The target was a hydrolase.

Target sequence: METDYKIIAVDFDGTLCYSNWPDLGAPNKTLIEYLIKEKAAGNKLILWTCRAGQALMDATRWCEDHGVSFDAVNDNLPEIVELYGNNSRKITCDLYIDDRSVYIDAMGNLQGAAL

Starting binder sequence: DLTEKFKGEDDKGKYDVQVMVRENKLTGKKNVKLLFVPVSPEGMQRAPLIEIPLEEFEKMSKDEIKKLVKKYRREVDDELLEKIKELVKKFKNQ

Computed backbone of the complex, before any changes:
Amino acid sequence: METDYKIIAVDFDGTLCYSNWPDLGAPNKTLIEYLIKEKAAGNKLILWTCRAGQALMDATRWCEDHGVSFDAVNDNLPEIVELYGNNSRKITCDLYIDDRSVYIDAMGNLQGAAL
Amino acid sequence: DLTEKFKGEDDKGKYDVQVMVRENKLTGKKNVKLLFVPVSPEGMQRAPLIEIPLEEFEKMSKDEIKKLVKKYRREVDDELLEKIKELVKKFKNQ
Repeated sequence: METDYKIIAVDFDGTLCYSNWPDLGAPNKTLIEYLIKEKAAGNKLILWTCRAGQALMDATRWCEDHGVSFDAVNDNLPEIVELYGNNSRKITCDLYIDDRSVYIDAMGNLQGAAL
Repeated sequence: DLTEKFKGEDDKGKYDVQVMVRENKLTGKKNVKLLFVPVSPEGMQRAPLIEIPLEEFEKMSKDEIKKLVKKYRREVDDELLEKIKELVKKFKNQ
């Protein structure tokens, strides 16, 4: 990353909110507290979700009501777009937080994603 | 805190803009947030989000606000902008 701060992209359904589409659900309190601390430290948050329309507005409002304020929604930060001269579909960030993710550990092995 | 949804349209199509005027309880900072949600079908859609400190928003001219919104690839007309300003005024009078 070419910024002085971290950029964290986080999903909503099953990640921030234990929703049962189309219904909202319980907050992931641990993740919410982490994100609030990251934002307070000067880092940036991106909501990266498949929600659209009213469902997206509901999710954003829900997050605000729980103290999570995003810097971008399904979009790259403006300064990233300016830096690279394009707006890639893949979100440029330092961390992706999603309940449906698999990551590669330091040993090259697959980790994550509950069955 | 006040949140309203307004309808808009520009060369990219119809949208709803969610306008949130809020005070951060921890810092005391007040902000105007504009989330532009396209009224269009299928797939992941970009939803430009603009956050403006309340004090800065109040000092900006109509043209300055329109220019800022255009930087995020959307447009607001005068009628919509007036609705947003009315919401901000309502927040301040609480």

All structures and binding outcomes described here were computed by a structure prediction model, and none was measured experimentally.

In round 1, the binder swaps p.Gln18Met and p.Ala47Thr were together predicted to be beneficial. On strand 2, Gln18 had hydrogen-bonded to the backbone of target Met57. The nonpolar Met18 gave up that bond but lay against both Met57 and Thr60 of the target. In a binder loop, Thr47 bonded to the backbone of target Val73, as alanine had, and also reached target Leu56, while binder Met44 left target Trp48. Broader nonpolar contact may explain the gain. This design became the template, the running best on which further swaps were made.

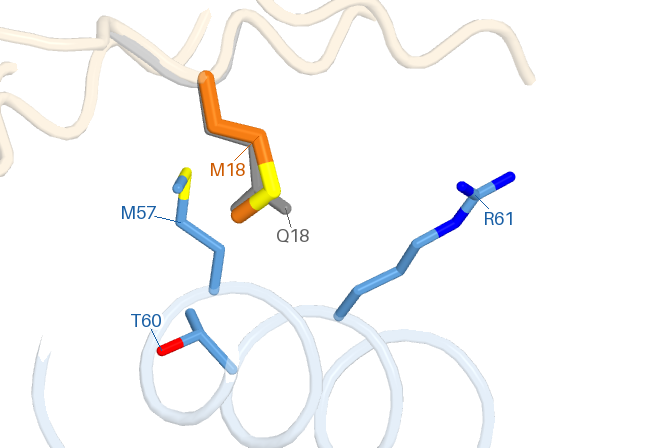
Binder swap p.Gln18Met is shown with target Met57, Thr60 and Arg61, with the old side chain gray, the new one orange and target residues blue. Here and below, any dashes link polar atoms that lie close in one sampled model; only those that persist from model to model count as bonds in the text.

Round 2 combined p.Asn31Lys with p.Met44Asp and outperformed the template in silico. On strand 3, where Asn31 had lacked a stable partner, Lys31 formed a salt bridge with target Glu64 and a hydrogen bond with target Ser69. Loop residue Asp44 dropped methionine's contact with target Arg89. The new charge pair was a plausible cause, although neither swap was tested alone. Both were carried forward.

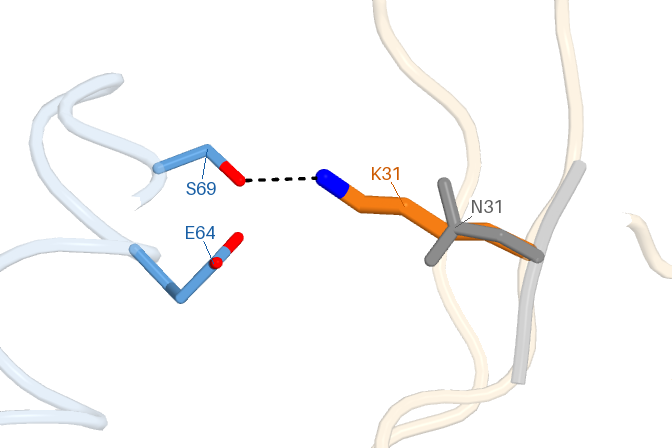
Binder swap p.Asn31Lys is shown with target Glu64 and Ser69.

Round 3 introduced p.Met18Ser and p.Arg46Tyr, which were predicted to be severely damaging. Binder Met18 had covered target Met57, Thr60 and Arg61, and loop residue Arg46 had paired with target Asp75 and bonded to the backbone of target Asn87. The variant could not be placed reliably on the target, so lost packing by the small serine was only one possible explanation.

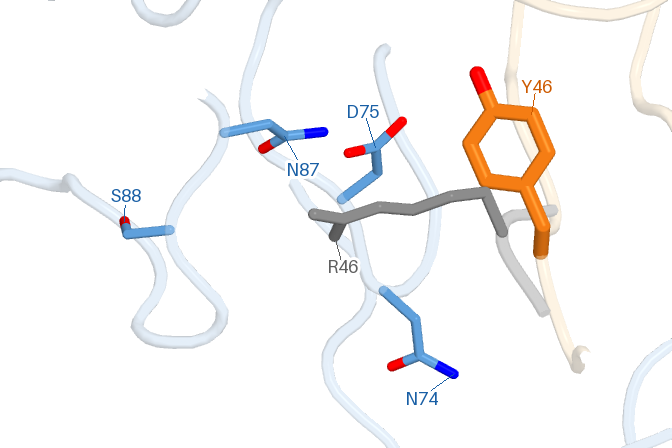
Binder swap p.Arg46Tyr appears beside target Asn74, Asp75, Asn87 and Ser88.

In round 4, the loop swap p.Leu26Glu was predicted to be helpful and entered the template. Neither side chain touched the target consistently. A like-charge approach between binder Glu51 and target Asp71 disappeared elsewhere, but no direct contact explained the gain.

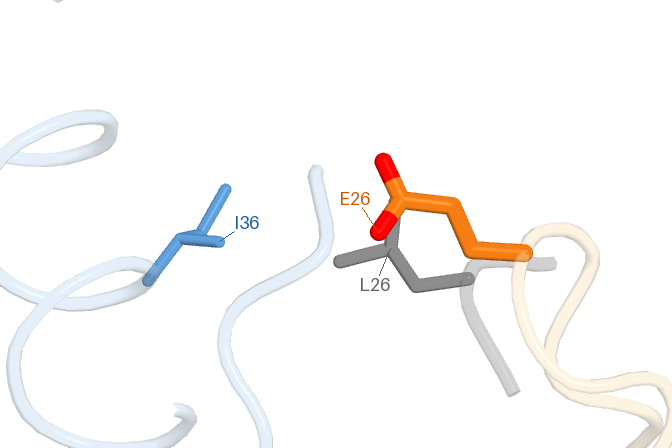
Binder swap p.Leu26Glu is drawn with target Ile36.

With p.Leu35Ala and p.Val37Tyr, round 5 greatly underperformed in silico. Both positions lay on strand 3, where Leu35 had rested on target Met57, Thr60 and Val73, and Val37 on target Gly53 and Met57. No dependable arrangement of the complex emerged. Alanine may have left a gap, tyrosine may have crowded a close fit, or both.

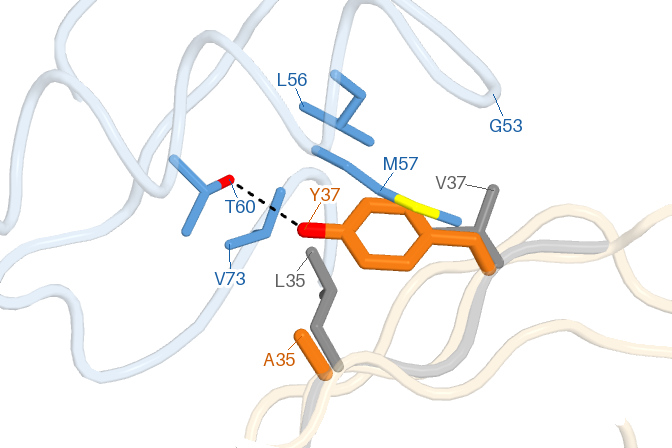
Binder swaps p.Val37Tyr and p.Leu35Ala are shown with target Gly53, Leu56, Met57, Thr60 and Val73.

The round 6 pair, p.Leu35Ile and p.Arg46Leu, was predicted to be very harmful. Ile35 touched only Thr60 of the target, and Leu46 lost arginine's polar links to target Asp75 and Asn87. Binder Leu49 also slipped off target Asp71 and Ala72. Isoleucine branches nearer the backbone than leucine and may have fitted the patch poorly, though its effect was not isolated.

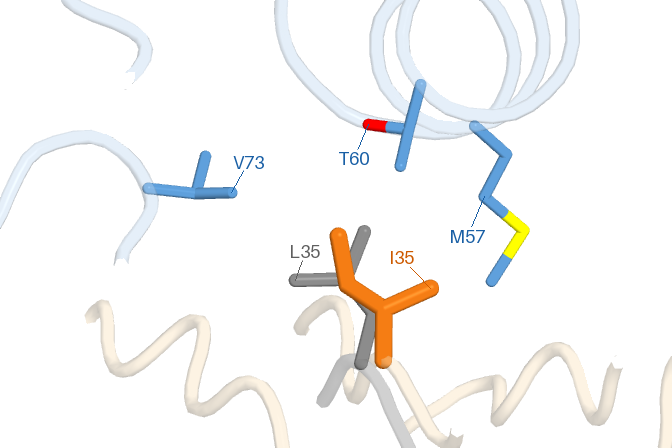
Binder swap p.Leu35Ile appears with target Met57, Thr60 and Val73.

Round 7 tested p.Lys31Gln with p.Leu35Phe, a combination predicted to be strongly deleterious. Phe35 kept leucine's partners and added target Leu56, but the uncharged Gln31 no longer held target Glu64 or Ser69. Binder Lys33 and Leu49 both lost contact with target Phe70. Extra packing at one position thus came with a looser interface nearby.

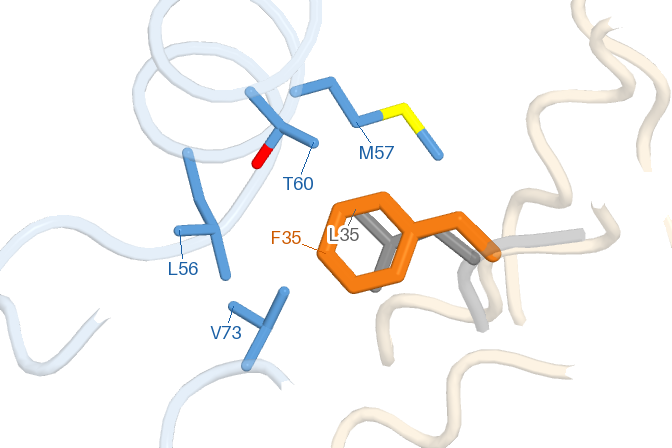
Binder swap p.Leu35Phe is drawn with target Leu56, Met57, Thr60 and Val73.

In round 8, p.Leu35Tyr alone underperformed the template in silico by a wide margin. Leucine's fit against target Met57, Thr60 and Val73 gave way to a complex of uncertain geometry. This largely nonpolar patch probably could not accommodate a bulky ring tipped with a hydroxyl.

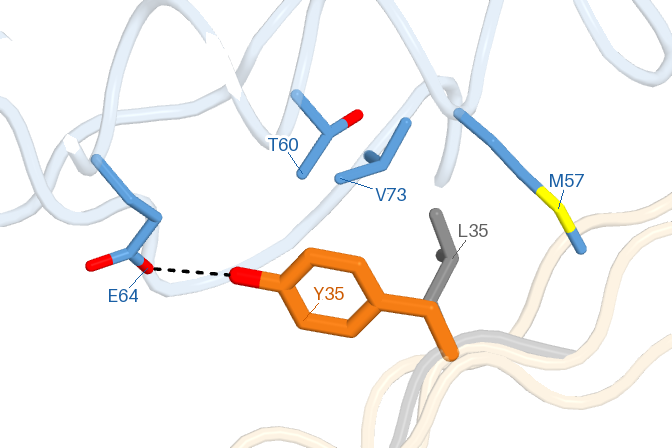
Binder swap p.Leu35Tyr is shown with target Met57, Thr60, Glu64 and Val73.

Round 9 made the strand 4 swap p.Leu49Val, which was predicted to be highly damaging. Leucine had spanned target Phe70, Asp71, Ala72 and Val73, whereas valine reached only Ala72 and Val73. Binder Glu51 gained a hydrogen bond to target Ser69 but also approached the like-charged target Glu64. Position 49 appeared to need reach as well as hydrophobicity.

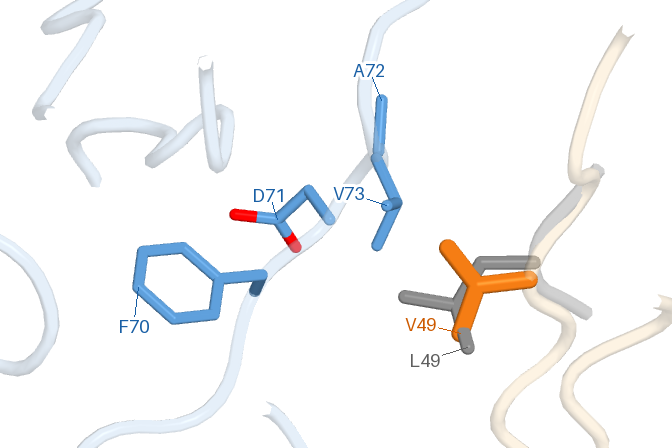
Binder swap p.Leu49Val appears beside target Phe70, Asp71, Ala72 and Val73.

Together, p.Thr47Leu and p.Glu51Tyr were predicted to be severely harmful in round 10. Binder Thr47 had contacted target Leu56 and bonded to the backbone of target Val73, while Glu51 on strand 4 had only grazed target Ser69 and Phe70. The variant's position was too uncertain to assign contacts. Losing threonine's hydroxyl, or adding bulk at either site, could have been responsible.

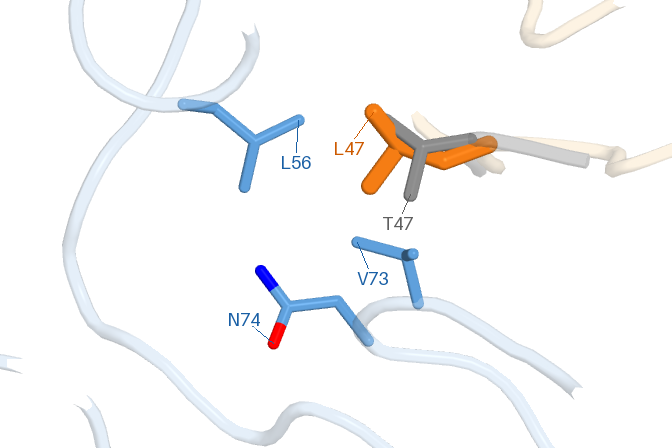
Binder swap p.Thr47Leu is drawn with target Leu56, Asn74 and Val73.

In round 11, p.Glu51Pro was predicted to be deleterious. Glutamate had made little contact and proline made no lasting one, yet binder Lys31 lost target Glu64 and Ser69, and binder Lys33 lost the backbone of target Phe70. Proline lacks the amide hydrogen used in strand pairing and may have distorted the sheet that presented these lysines.

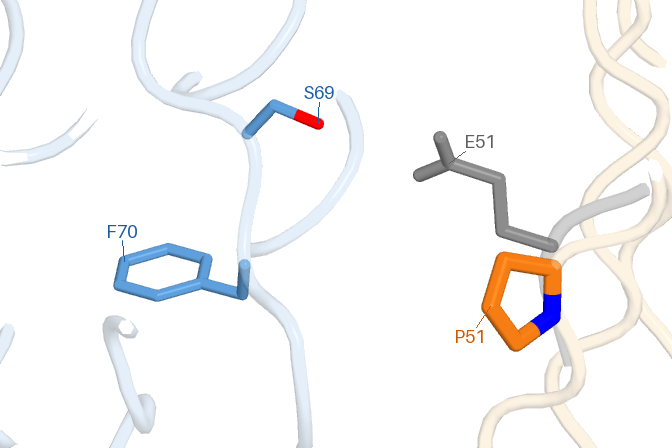
Binder swap p.Glu51Pro is shown with target Ser69 and Phe70.

Round 12, carrying p.Met18Leu and p.Lys31Asp, underperformed heavily in silico. Leu18 retained target Met57 but not Thr60 or Arg61, and binder Leu35 lost its own contact with target Met57. Asp31 made neither of lysine's links to target Glu64 and Ser69. Shorter reach at position 18 and an acid facing an acidic patch were both plausible causes.

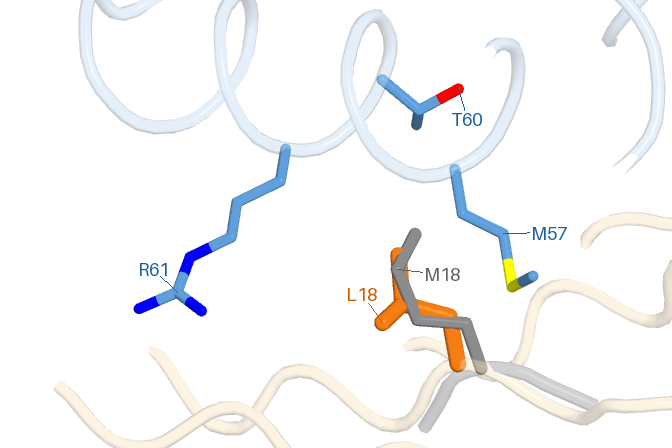
Binder swap p.Met18Leu appears with target Met57, Thr60 and Arg61.

The swaps of round 13, p.Lys31Ala and p.Val37Ile, were predicted to be very damaging. Ile37 added target Leu56 to valine's contacts, but Ala31 offered no charge or side-chain donor to target Glu64 and Ser69. Binder Lys33 also lost the backbone of target Phe70, and binder Leu35 lost target Met57. These losses may have outweighed the added packing.

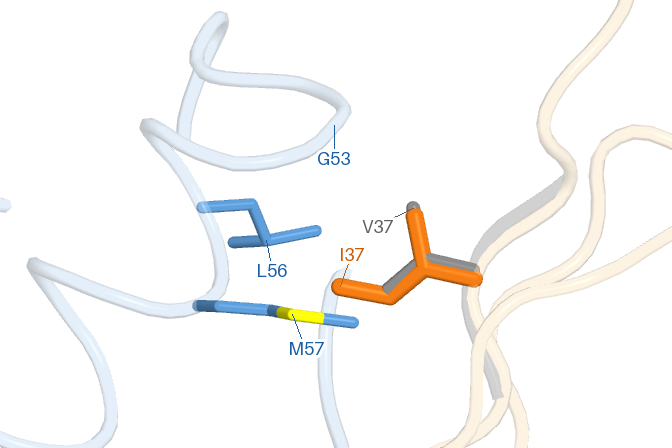
Binder swap p.Val37Ile is drawn with target Gly53, Leu56 and Met57.

Round 14 paired p.Asp16Phe with p.Arg46Tyr and was predicted to be neutral, leaving the template unchanged. On strand 2, Phe16 leaned on target Met57 as aspartate had. Tyr46 merely brushed target Asp75, without arginine's salt bridge or its bond to target Asn87. Unless Phe16 compensated, those links were dispensable, which pointed toward p.Met18Ser as the larger problem in round 3.

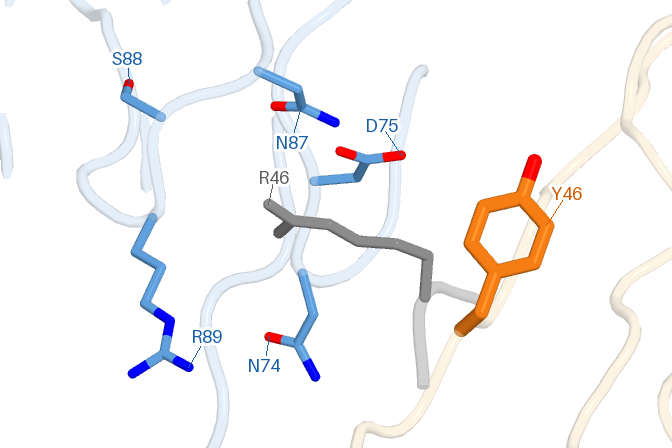
Binder swap p.Arg46Tyr is shown with target Asn74, Asp75, Asn87, Ser88 and Arg89.

In round 15, p.Lys31Val and p.Leu35Ser were predicted to be strongly deleterious, and the modelled binder found no reliable placement. Valine could not replace lysine's salt bridge to target Glu64, and a small polar serine was probably ill suited to covering target Met57, Thr60 and Val73.

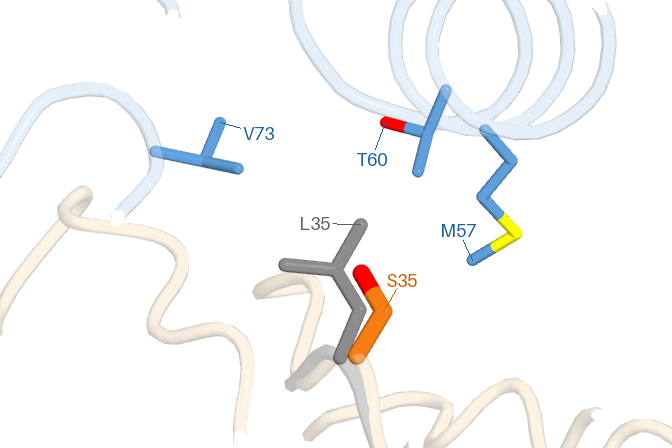
Binder swap p.Leu35Ser appears beside target Met57, Thr60 and Val73.

The single swap p.Leu49Asn greatly underperformed in silico in round 16. Its contacts could not be established with confidence. Asparagine is close to leucine in size but polar, which suggested that the target stretch from Phe70 to Val73 favored a nonpolar partner.

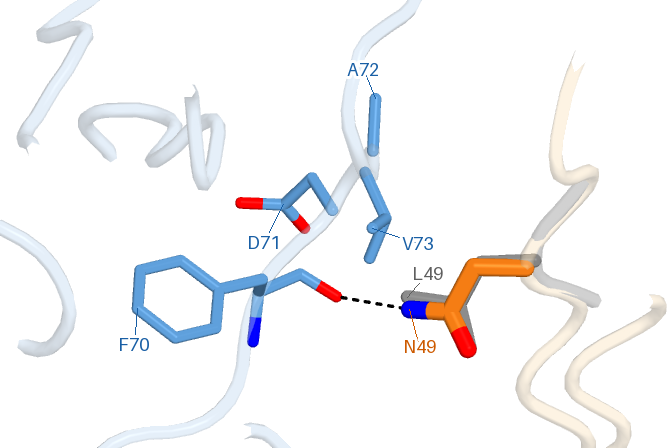
Binder swap p.Leu49Asn is drawn with target Phe70, Asp71, Ala72 and Val73.

Round 17 introduced p.Asp63Lys on helix 2, which was predicted to be advantageous and was kept. Neither residue made a persistent contact with the target, so the contacts did not explain the benefit of this charge reversal.

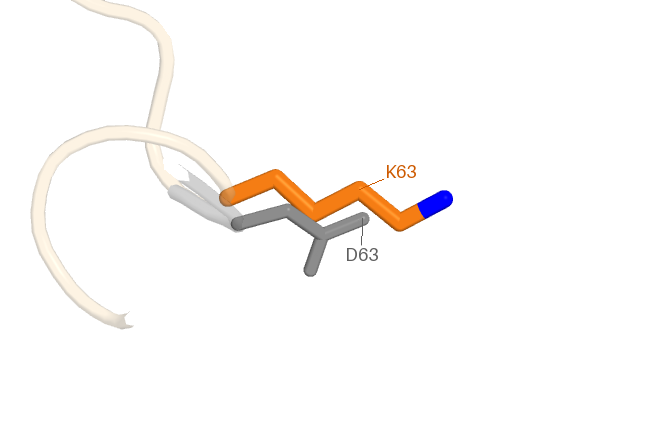
Binder swap p.Asp63Lys is shown with no target residue near enough to draw.

In round 18, p.Leu49Tyr and p.Tyr72Ile were predicted to be highly harmful relative to the new template. Tyr49 retained only target Val73, and Ile72 on helix 2 lost tyrosine's contact with target Pro78. Binder Lys31 also separated from target Glu64 and Ser69. A ring at position 49 may have displaced the sheet, although the helix swap could have contributed.

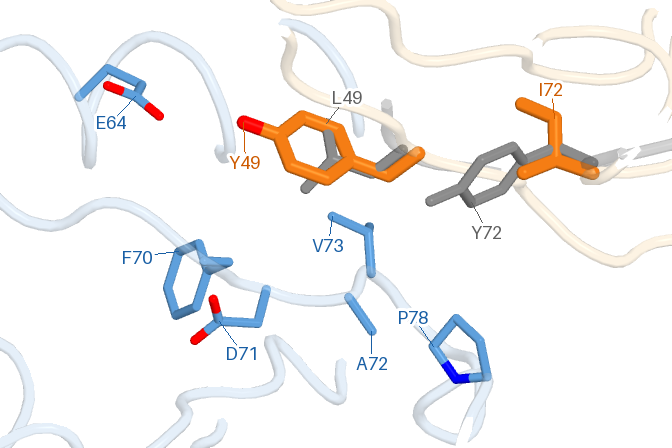
Binder swaps p.Leu49Tyr and p.Tyr72Ile appear with target Glu64, Phe70, Asp71, Ala72, Val73 and Pro78.

The best design overall was the template from round 17, which far outperformed the starting binder in silico and had a confidently predicted interface. It carried p.Gln18Met, p.Leu26Glu, p.Asn31Lys, p.Met44Asp, p.Ala47Thr and p.Asp63Lys.

Final binder sequence: DLTEKFKGEDDKGKYDVMVMVRENKETGKKKVKLLFVPVSPEGDQRTPLIEIPLEEFEKMSKKEIKKLVKKYRREVDDELLEKIKELVKKFKNQ

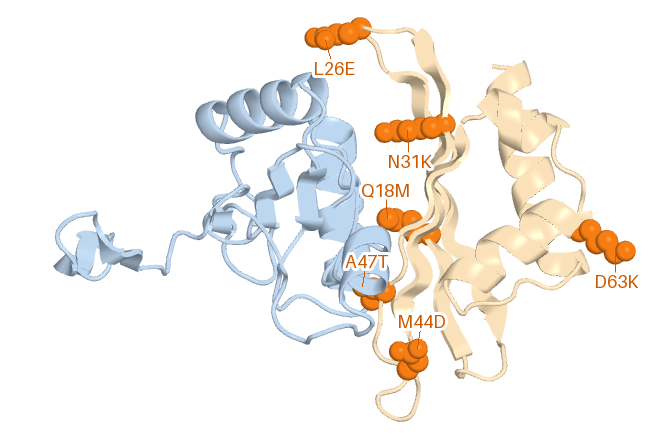
The final complex is shown with the target pale blue, the binder pale orange and side chains that differ from the start as orange spheres.

For this target, the predictions favored a closely fitted nonpolar center. Binder Leu35 covered target Met57, Thr60 and Val73, and binder Leu49 lay along target Phe70 to Val73. Single swaps supported leucine at both positions, and every variant that replaced either one fared far worse. Around them, the favored binder had a long, flexible Met18 over the target helix bearing Met57, a compact Val37 against target Gly53, and a small, hydrogen-bonding Thr47 at the backbone of target Val73, although the evidence for these came only from paired swaps.

Beside this center, the predictions favored positive side chains facing the target's acids: binder Lys31 and Lys33 at target Glu64, and binder Arg22 at target Asp65. Of these, only position 31 was varied, always alongside another swap. Binder Arg46 appeared replaceable in one pairing, and Glu26 and Lys63 were predicted to help without steady target contact. The changes to avoid were smaller, polar, beta-branched or aromatic replacements for the central leucines, proline at binder position 51, and probably loss of the positive charge at binder position 31.